The starting design is a nanobody that sits against a bacterial ester cyclase using all three CDRs and part of its framework. Every structure and outcome described here is a computational prediction, and none comes from an assay.

The target sequence is MHPNEMLVRRWFQEVWNERRLEAADELLCEDCAATDLHSGAGRSREEMKQLCTRLQQAIPDITFTVEEVLAADDRVALRWRARGSAAGPAGPVPVDIGGLSFAHIEGGRATRIWDAWDKLGLLQQLGHIPRELDPAAML

The starting nanobody is QVQLVESGGGLVQPGGSLRLSCAASRSISNYIFAGWYRQAPGKERESVASHIGPGLTFYADSVKGRFTISRDNAKNTVYLQMNSLKPEDTAVYYCTTLDMDKLIESWGQGTQVTVSS

Structure prediction before any mutation:
């Protein structure tokens, strides 16, 4: 297994699934720029830890599955899913959201991360918008 | 965390109008989703209207054409204009927002709307 593939698998397993936030200090550079493609805003390592904490509080049983990893040289691309029970208007709602990530890795730590995940799907699963969307209504 | 307070509910006759307001305790300009839900006695809470991003809106079939959701980010307020009100619209109305980056959902305590002759 490519060392950089092992790094991204440790990120999801140790930090997200096992809630070991201190493992982020081994996996991300301090000034790592983690960008959410929707907002364009970057997060440092410490801001990523804060995000992990907030998401784990919002979905206490959140679990990530790494579906596929492509690692070549200093670059990694992966598909993942996040599953859990989120609070909804009529009680807990199961959520199952897909995502893609791309990372640059130097010296055994991620230096840049770009994330995209299905925010529209989350709104649909929470019941905030219809699961069947009329394209004309979205124009 | 943002606090939401609904206002503008009350008693109105069929065919009347009300404008609900949802005041946020801090800026909601970064919240991609804002919405109105309602719960009638003995029924489950249901989505009424949703406002997403730069101005995409969705409405329940039962209110489409009669209700309009809007946002005023300068006032940190979400509105629901309710026209041609029917007795079936009688419910407690709740507003909600969601920070998609932090997955923080906020709900108000609700405002009563009663439509009766």
């Amino acid at each position: 297994m490519h060392p950089n593939e092992m790094l991204v698998r440790r990120w999801f397993q140790e930090v997200w699934n096992e809630r070991r936030l201190e493992a982020a200090d081994e996996l991300l550079c301090e000034d790592c720029a983690a960008t959410d493609l929707h907002s364009g805003a970057g997060r440092s390592r410490e801001e990523m830890k804060q995000l992990c904490t907030r998401l784990q509080q919002a979905i206490p049983d959140i679990t990530f599955t790494v579906e596929e990893v492509l690692a070549a040289d200093d670059r990694v691309a992966l598909r993942w899913r996040a599953r859990g029970s989120a609070a909804g208007p009529a009680g807990p709602v199961p959520v199952d959201i897909g995502g893609l990530s791309f990372a640059h890795i130097e010296g055994g730590r991620a230096t840049r991360i770009w994330d995209a995940w299905d925010k529209l799907g989350l709104l649909q699963q929470l019941g905030h918008i219809p699961r069947e969307l009329d394209p004309a209504a979205m124009l | 965390q943002v606090q939401l307070v609904e206002s503008g509910g009350g008693l109105v006759q069929p065919g009347g109008s009300l404008r609900l307001s949802c005041a946020a305790s801090r800026s909601i300009s970064n919240y991609i989703f804002a919405g109105w839900y309602r719960q009638a006695p003995g029924k489950e809470r249901e989505s009424v209207a949703s406002h997403i991003g730069p101005g995409l809106t969705f409405y329940a079939d039962s209110v489409k054409g009669r209700f309009t959701i809007s946002r005023d980010n300068a006032k940190n307020t979400v509105y629901l204009q309710m026209n041609s009100l029917k007795p079936e619209d009688t419910a407690v109305y709740y507003c909600t927002t969601l920070d998609m980056d932090k997955l923080i959902e906020s709900w108000g305590q609700g405002t009563q709307v009663t439509v009766s002759s």

Residues are numbered sequentially along each chain, with no antibody scheme. The binder's Phe33, Tyr37, Ser50 and Glu105 gather around His128 in a target loop, while Ile52 and Phe58 of CDR2 cover the target's Leu123, Ile129, Pro130 and Leu133 between them. In CDR3, Met100 lies against the target's Trp117, Lys119, Leu122 and Leu123, and Lys102 and Leu103 reach a target helix at Arg54 and Leu55. Each variant is made from the best design so far, the parent, and compared with it.

The first mutation is Thr96Val, at a CDR3 residue that only grazes the target's His128. Predicted binding is about the same. Valine makes the same glancing contact, so the hydroxyl seems to contribute little, and the parent keeps threonine.

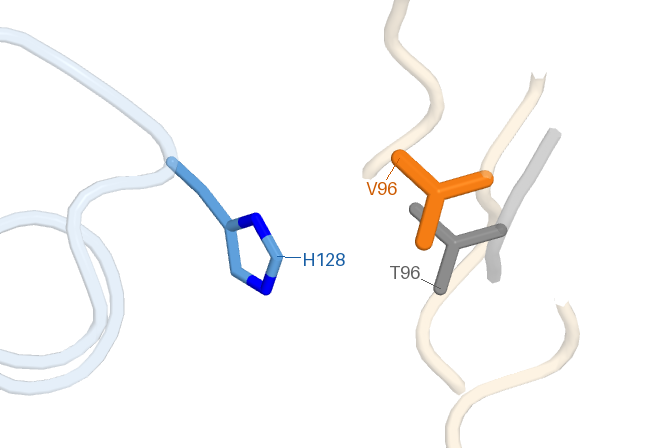
Thr96Val is shown beside His128, with the old side chain gray, the new one orange and the target in blue. Throughout, dashed lines are the polar contacts of just the one model drawn; the discussion ignores those that don't recur across predictions.

Ser50Arg replaces a CDR2 serine that hydrogen-bonds to the backbone of the target's His128. This variant is far less likely to bind, by the model. No reliable pose emerges, so there are no contacts to read, though arginine may simply be too long for the space.

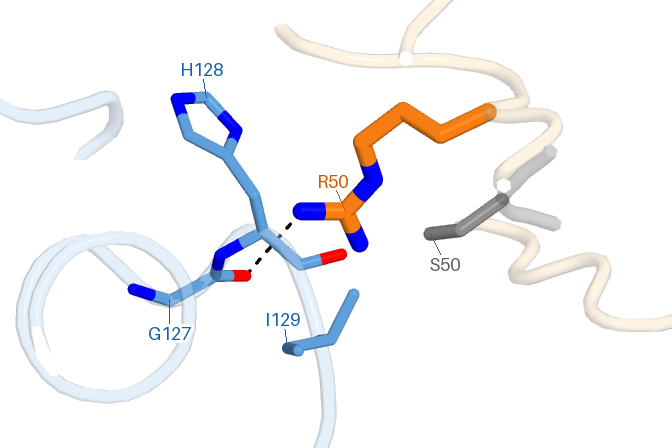
Ser50Arg is shown with the target's Gly127, His128 and Ile129.

Ser50Leu trades the same serine, with its bond to the target backbone, for a branched hydrocarbon. The variant is predicted to bind much more weakly, and again it cannot be placed with confidence. Since a charged and a nonpolar replacement fare alike, bulk or loss of the hydroxyl is a likelier cause than charge.

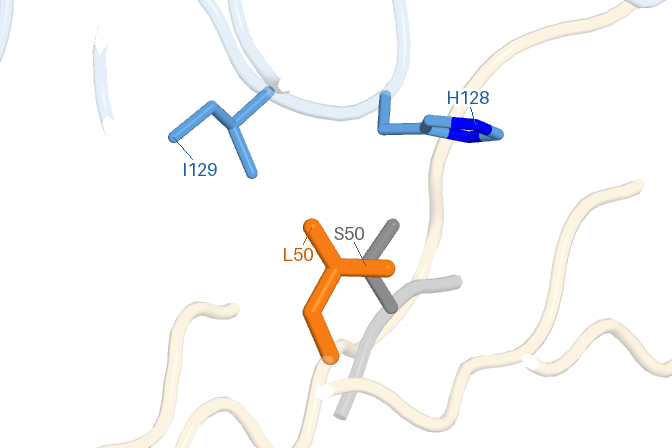
Ser50Leu appears next to His128 and Ile129 of the target.

Phe33Tyr + Leu103Phe changes a CDR1 ring resting on the target's Leu123 and His128, and a CDR3 leucine touching its Leu55. The pair is predicted to bind more tightly and becomes the parent. Tyr33 keeps the old packing and adds a hydrogen bond to His128, while Phe103 spreads over the target's Leu51, Leu55 and Trp117. Elsewhere the binder's Asp101 gains a hydrogen bond to target Ser39, and its Trp107 leaves target Pro89. Either the added hydroxyl or the broader nonpolar contact could account for the gain.

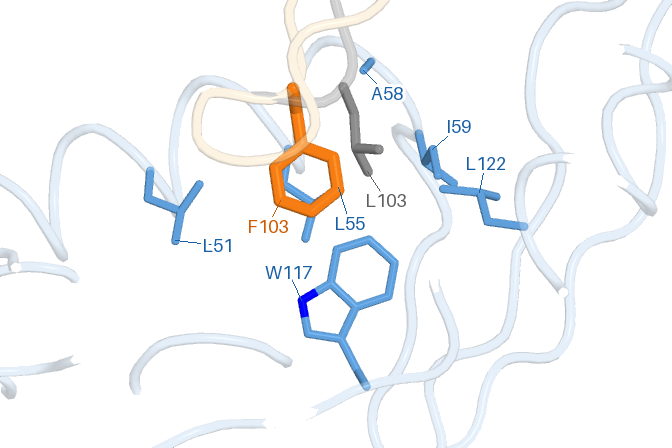
Leu103Phe is drawn among target residues including Leu51, Leu55 and Trp117.

Leu56Ile alters the branching of a CDR2 side chain lying against the target's Met138. The model finds binding about as likely as before. Isoleucine touches the same methionine, which apparently accepts either shape, and Leu56 stays.

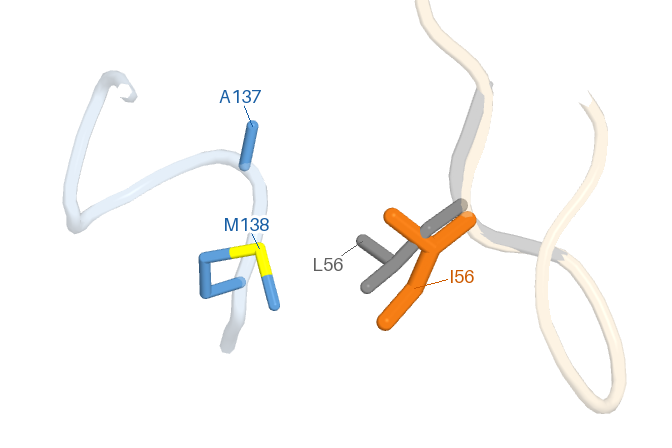
Leu56Ile is shown near the target's Ala137 and Met138.

Tyr33Leu + Phe58Trp changes two aromatics: Tyr33 contacts the target's Leu123 and hydrogen-bonds to His128, and Phe58 covers its Ile129, Pro130, Leu133 and, in this parent, Met138. The variant is predicted to bind far more weakly. Leu33 retains the packing but has no hydrogen bond, and Trp58, despite its size, reaches only Ile129 and Pro130. Both sites lose something, so the cost cannot be assigned to one.

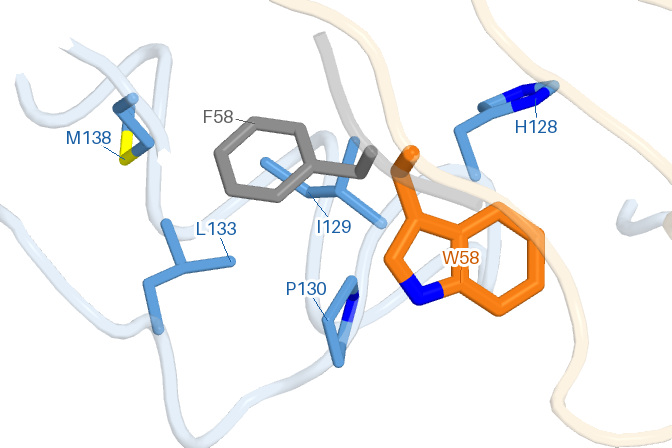
Phe58Trp is shown with target residues His128, Ile129, Pro130, Leu133 and Met138.

Lys102Arg keeps the positive charge at a CDR3 position that now has a backbone hydrogen bond with the target's Arg54. By the model, this variant is more likely to bind, and it is carried forward. Arg102 itself only brushes the target's Leu51 and Arg54. The binder's Tyr31 settles onto target His38 and Ser39, while Phe103 exchanges target Leu51 and Trp117 for Ala58. The benefit may come from a small shift in how the nanobody sits, since the arginine's own contacts do not explain it.

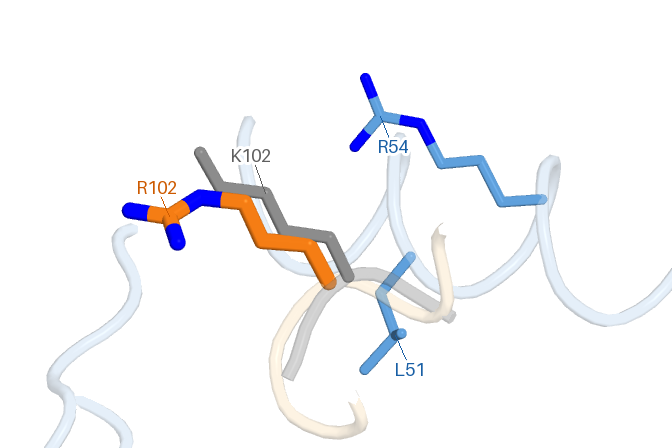
Lys102Arg is drawn beside Leu51 and Arg54 of the target.

Ile32Glu puts an acid in CDR1, at a residue that touched the target's His38 at the start but has no stable contact in this parent. Tighter binding is predicted, and the variant becomes the parent. Glu32 has no lasting partner either, and the binder's Asp101 loses a salt bridge to target Arg43. The contacts leave this gain unexplained.

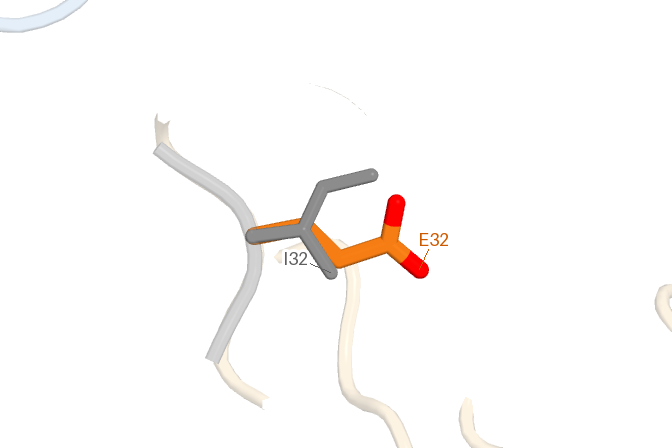
Ile32Glu is shown with no target residue near enough to draw.

Gly53Lys + Glu105Tyr changes a CDR2 glycine with no regular target contact and a CDR3 glutamate that now just skims the target's His128. The model makes this variant much less likely to bind. Lys53 hydrogen-bonds to the backbone of target Met138, Tyr105 packs and hydrogen-bonds with His128, and Glu32 pairs with target Lys119. However, the binder's Tyr31 comes off His38 and Ser39, and its Ile52 comes off Leu123. The new polar contacts may be displacing more useful packing, though neither mutation is tested alone.

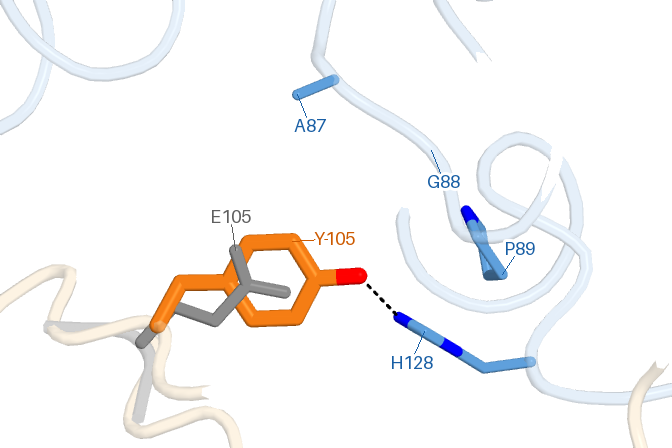
Glu105Tyr appears with the target's Ala87, Gly88, Pro89 and His128.

Met100Leu shortens the CDR3 side chain that lies on the target's Trp117, Lys119, Leu122 and Leu123. Predicted binding hardly moves, so methionine remains. Leucine misses Leu122 but holds the rest, which suggests that this patch accepts more than one aliphatic shape.

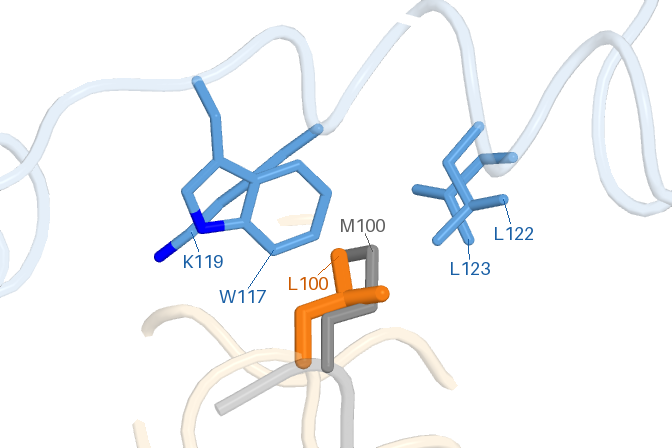
Met100Leu is shown against target residues Trp117, Lys119, Leu122 and Leu123.

Leu56Gly removes a CDR2 side chain that no longer has a consistent partner on the target. The variant is about as likely to bind as the parent, by the model, and is not kept. Glycine makes no contact either, and together with the isoleucine result this marks the position as probably peripheral.

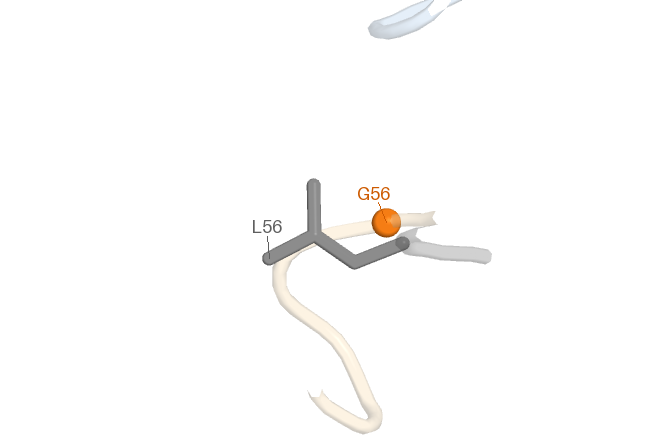
Leu56Gly is shown without target residues, as none lies close enough.

Asp101Gln neutralizes a CDR3 residue in mixed surroundings: it forms a salt bridge with the target's Lys119, hydrogen-bonds to Ser39 and touches Ala41, but also sits near the like-charged Asp36. The variant is predicted to bind more weakly. Glutamine keeps the Ser39 bond and packs against Ser39 and Ala41, but the salt bridge is gone. The attraction to Lys119 seems to be worth more than relief from Asp36.

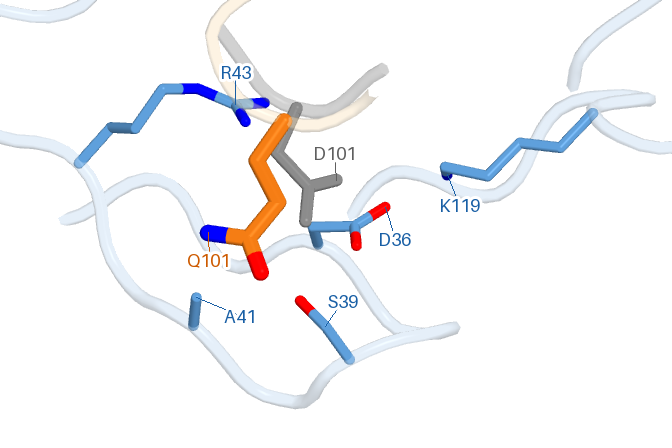
Asp101Gln is drawn with the target's Asp36, Ser39, Ala41, Arg43 and Lys119.

Phe58Pro takes away the aromatic ring covering the target's Ile129, Pro130 and Leu133. The prediction is essentially unchanged, and Phe58 stays. Proline still meets Ile129 and Leu133, and contacts appear elsewhere: binder Glu44 with target Pro89, Asp101 with target Arg43, and Arg102 with the backbone of target Gly42. A small nonpolar ring may suffice here, or those additions may offset a loss.

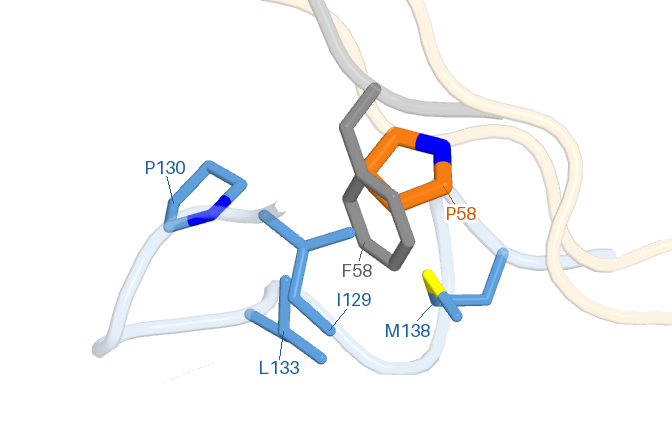
Phe58Pro is shown beside Ile129, Pro130, Leu133 and Met138 of the target.

Ser50Lys puts a long, flexible amine in place of the serine bonded to the target's His128 backbone. Much weaker binding is predicted. Lysine keeps that bond and also leans on His128, but the binder's Tyr33 and Tyr37 lose their hydrogen bonds to the histidine, and Tyr37 loses its bond to the Gly127 backbone. Taken with arginine and leucine, this suggests that a large residue at position 50 crowds the arrangement around His128.

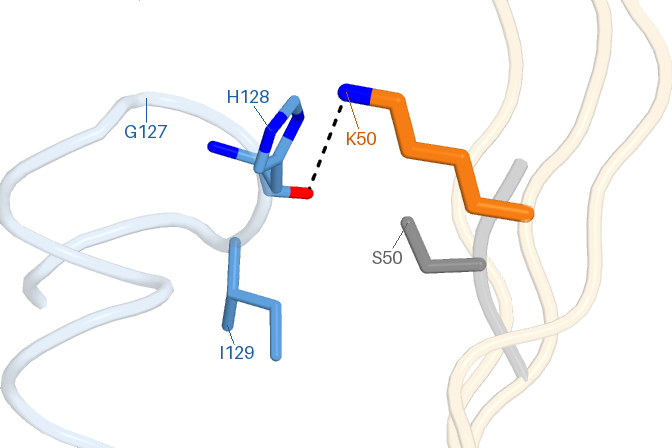
Ser50Lys appears with the target loop residues Gly127, His128 and Ile129.

Tyr31Ile + Met100Leu replaces the CDR1 ring on the target's His38 and Ser39, along with the methionine on the patch around its Trp117. Binding is predicted to be about as tight as the parent's, and neither mutation is kept. Leu100 behaves as it did alone. Ile31 loses touch with the target, but the neighboring Glu32 gains a hydrogen bond to His38, which may compensate.

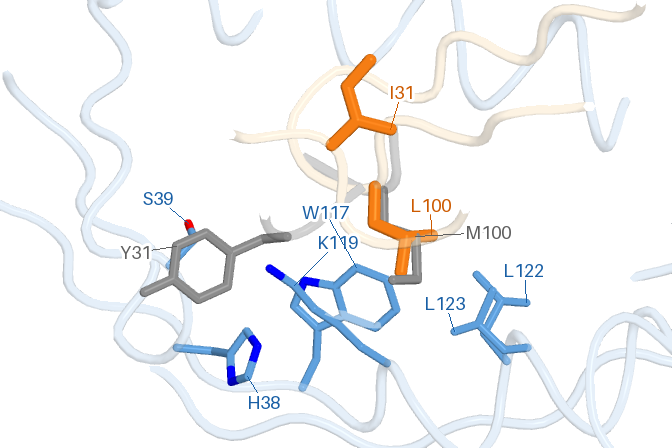
Tyr31Ile + Met100Leu is shown with the target's His38, Ser39, Trp117, Lys119, Leu122 and Leu123.

Arg102Leu + Phe103Gly changes the arginine that lightly touches the target's Leu51 and Arg54 and the ring that rests on its Leu55. This variant is far less likely to bind, by the model. Leu102 packs against all three, while Gly103 only grazes target Ala86 and Ala87. Contacts shift along CDR3: Leu98 finds target Leu126, Ile104 moves from Arg54 to Ala58, and Asp101 gives up Ser39 and Ala41 while gaining a salt bridge to Arg43. Replacing a ring with flexible glycine could unsettle the loop, although the leucine may share the blame.

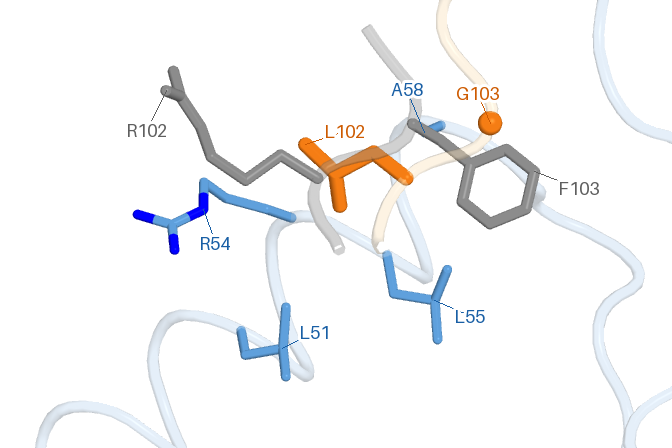
Arg102Leu + Phe103Gly is shown near the target's Leu51, Arg54, Leu55 and Ala58, with the old binder laid onto the new pose.

Tyr31Leu exchanges the ring on the target's His38 and Ser39 for an aliphatic side chain. The variant is predicted to bind more weakly. Leu31 makes no stable contact, although the binder's Asp101 regains its salt bridge to target Arg43. Unlike the isoleucine variant, this one gains no bond from Glu32 to His38, so the lost contact with that loop may go uncompensated.

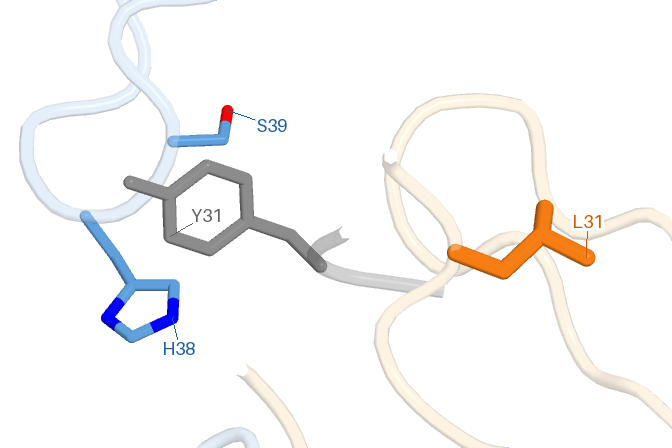
Tyr31Leu is drawn next to the target's His38 and Ser39.

Tyr31Asp puts a short acid in place of the same tyrosine on His38 and Ser39. The model sees little difference in the likelihood of binding, and tyrosine stays. Aspartate still packs against both target residues, so contact with this loop appears to matter more than having an aromatic ring.

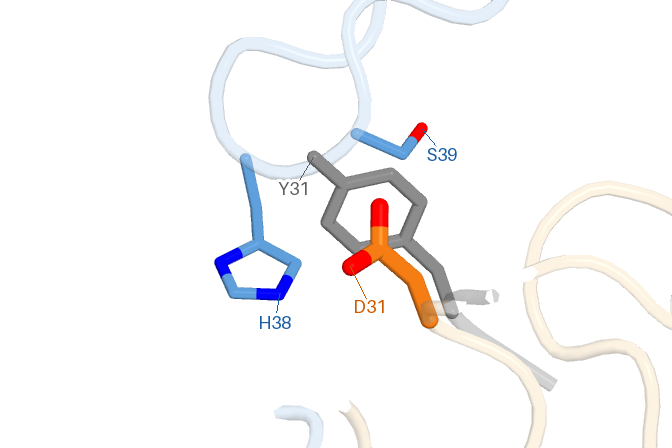
Tyr31Asp is shown with His38 and Ser39 of the target.

The best design overall carries Ile32Glu + Phe33Tyr + Lys102Arg + Leu103Phe. It is predicted to bind far more tightly than the starting nanobody, and its interface is modelled with confidence.

Its sequence is QVQLVESGGGLVQPGGSLRLSCAASRSISNYEYAGWYRQAPGKERESVASHIGPGLTFYADSVKGRFTISRDNAKNTVYLQMNSLKPEDTAVYYCTTLDMDRFIESWGQGTQVTVSS

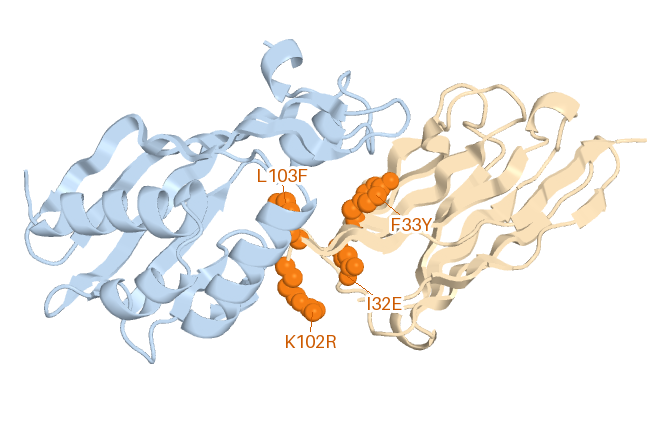
The whole final complex is shown with the target pale blue, the binder pale orange and the side chains that differ from the start as orange spheres.

Against this target, the predictions favor a binder that holds the His128 loop with hydrogen bonds from Tyr33, Tyr37 and a small Ser50. Nonpolar packing surrounds those bonds: Ile52 on the target's Leu123 and Ile129, phenylalanine or proline at 58 on its Ile129 and Leu133, and methionine or leucine at 100 on the patch around its Trp117. In CDR3 they also favor an acid at 101 facing the target's Lys119, and Arg102 with Phe103 along the helix bearing Leu55. CDR1 does best when it stays in touch with the target's His38, through tyrosine or aspartate at 31 or perhaps through Glu32, whose original benefit remains unexplained.

Binder positions 56 and 96 look tolerant of the changes tried. The things to avoid are a bulky residue at 50, loss of the charge at 101 and leucine at 31, along with the pairs Tyr33Leu + Phe58Trp, Gly53Lys + Glu105Tyr and Arg102Leu + Phe103Gly. In these predictions, new contacts do not rescue a variant that breaks the tyrosine hydrogen bonds to the target's His128 loop.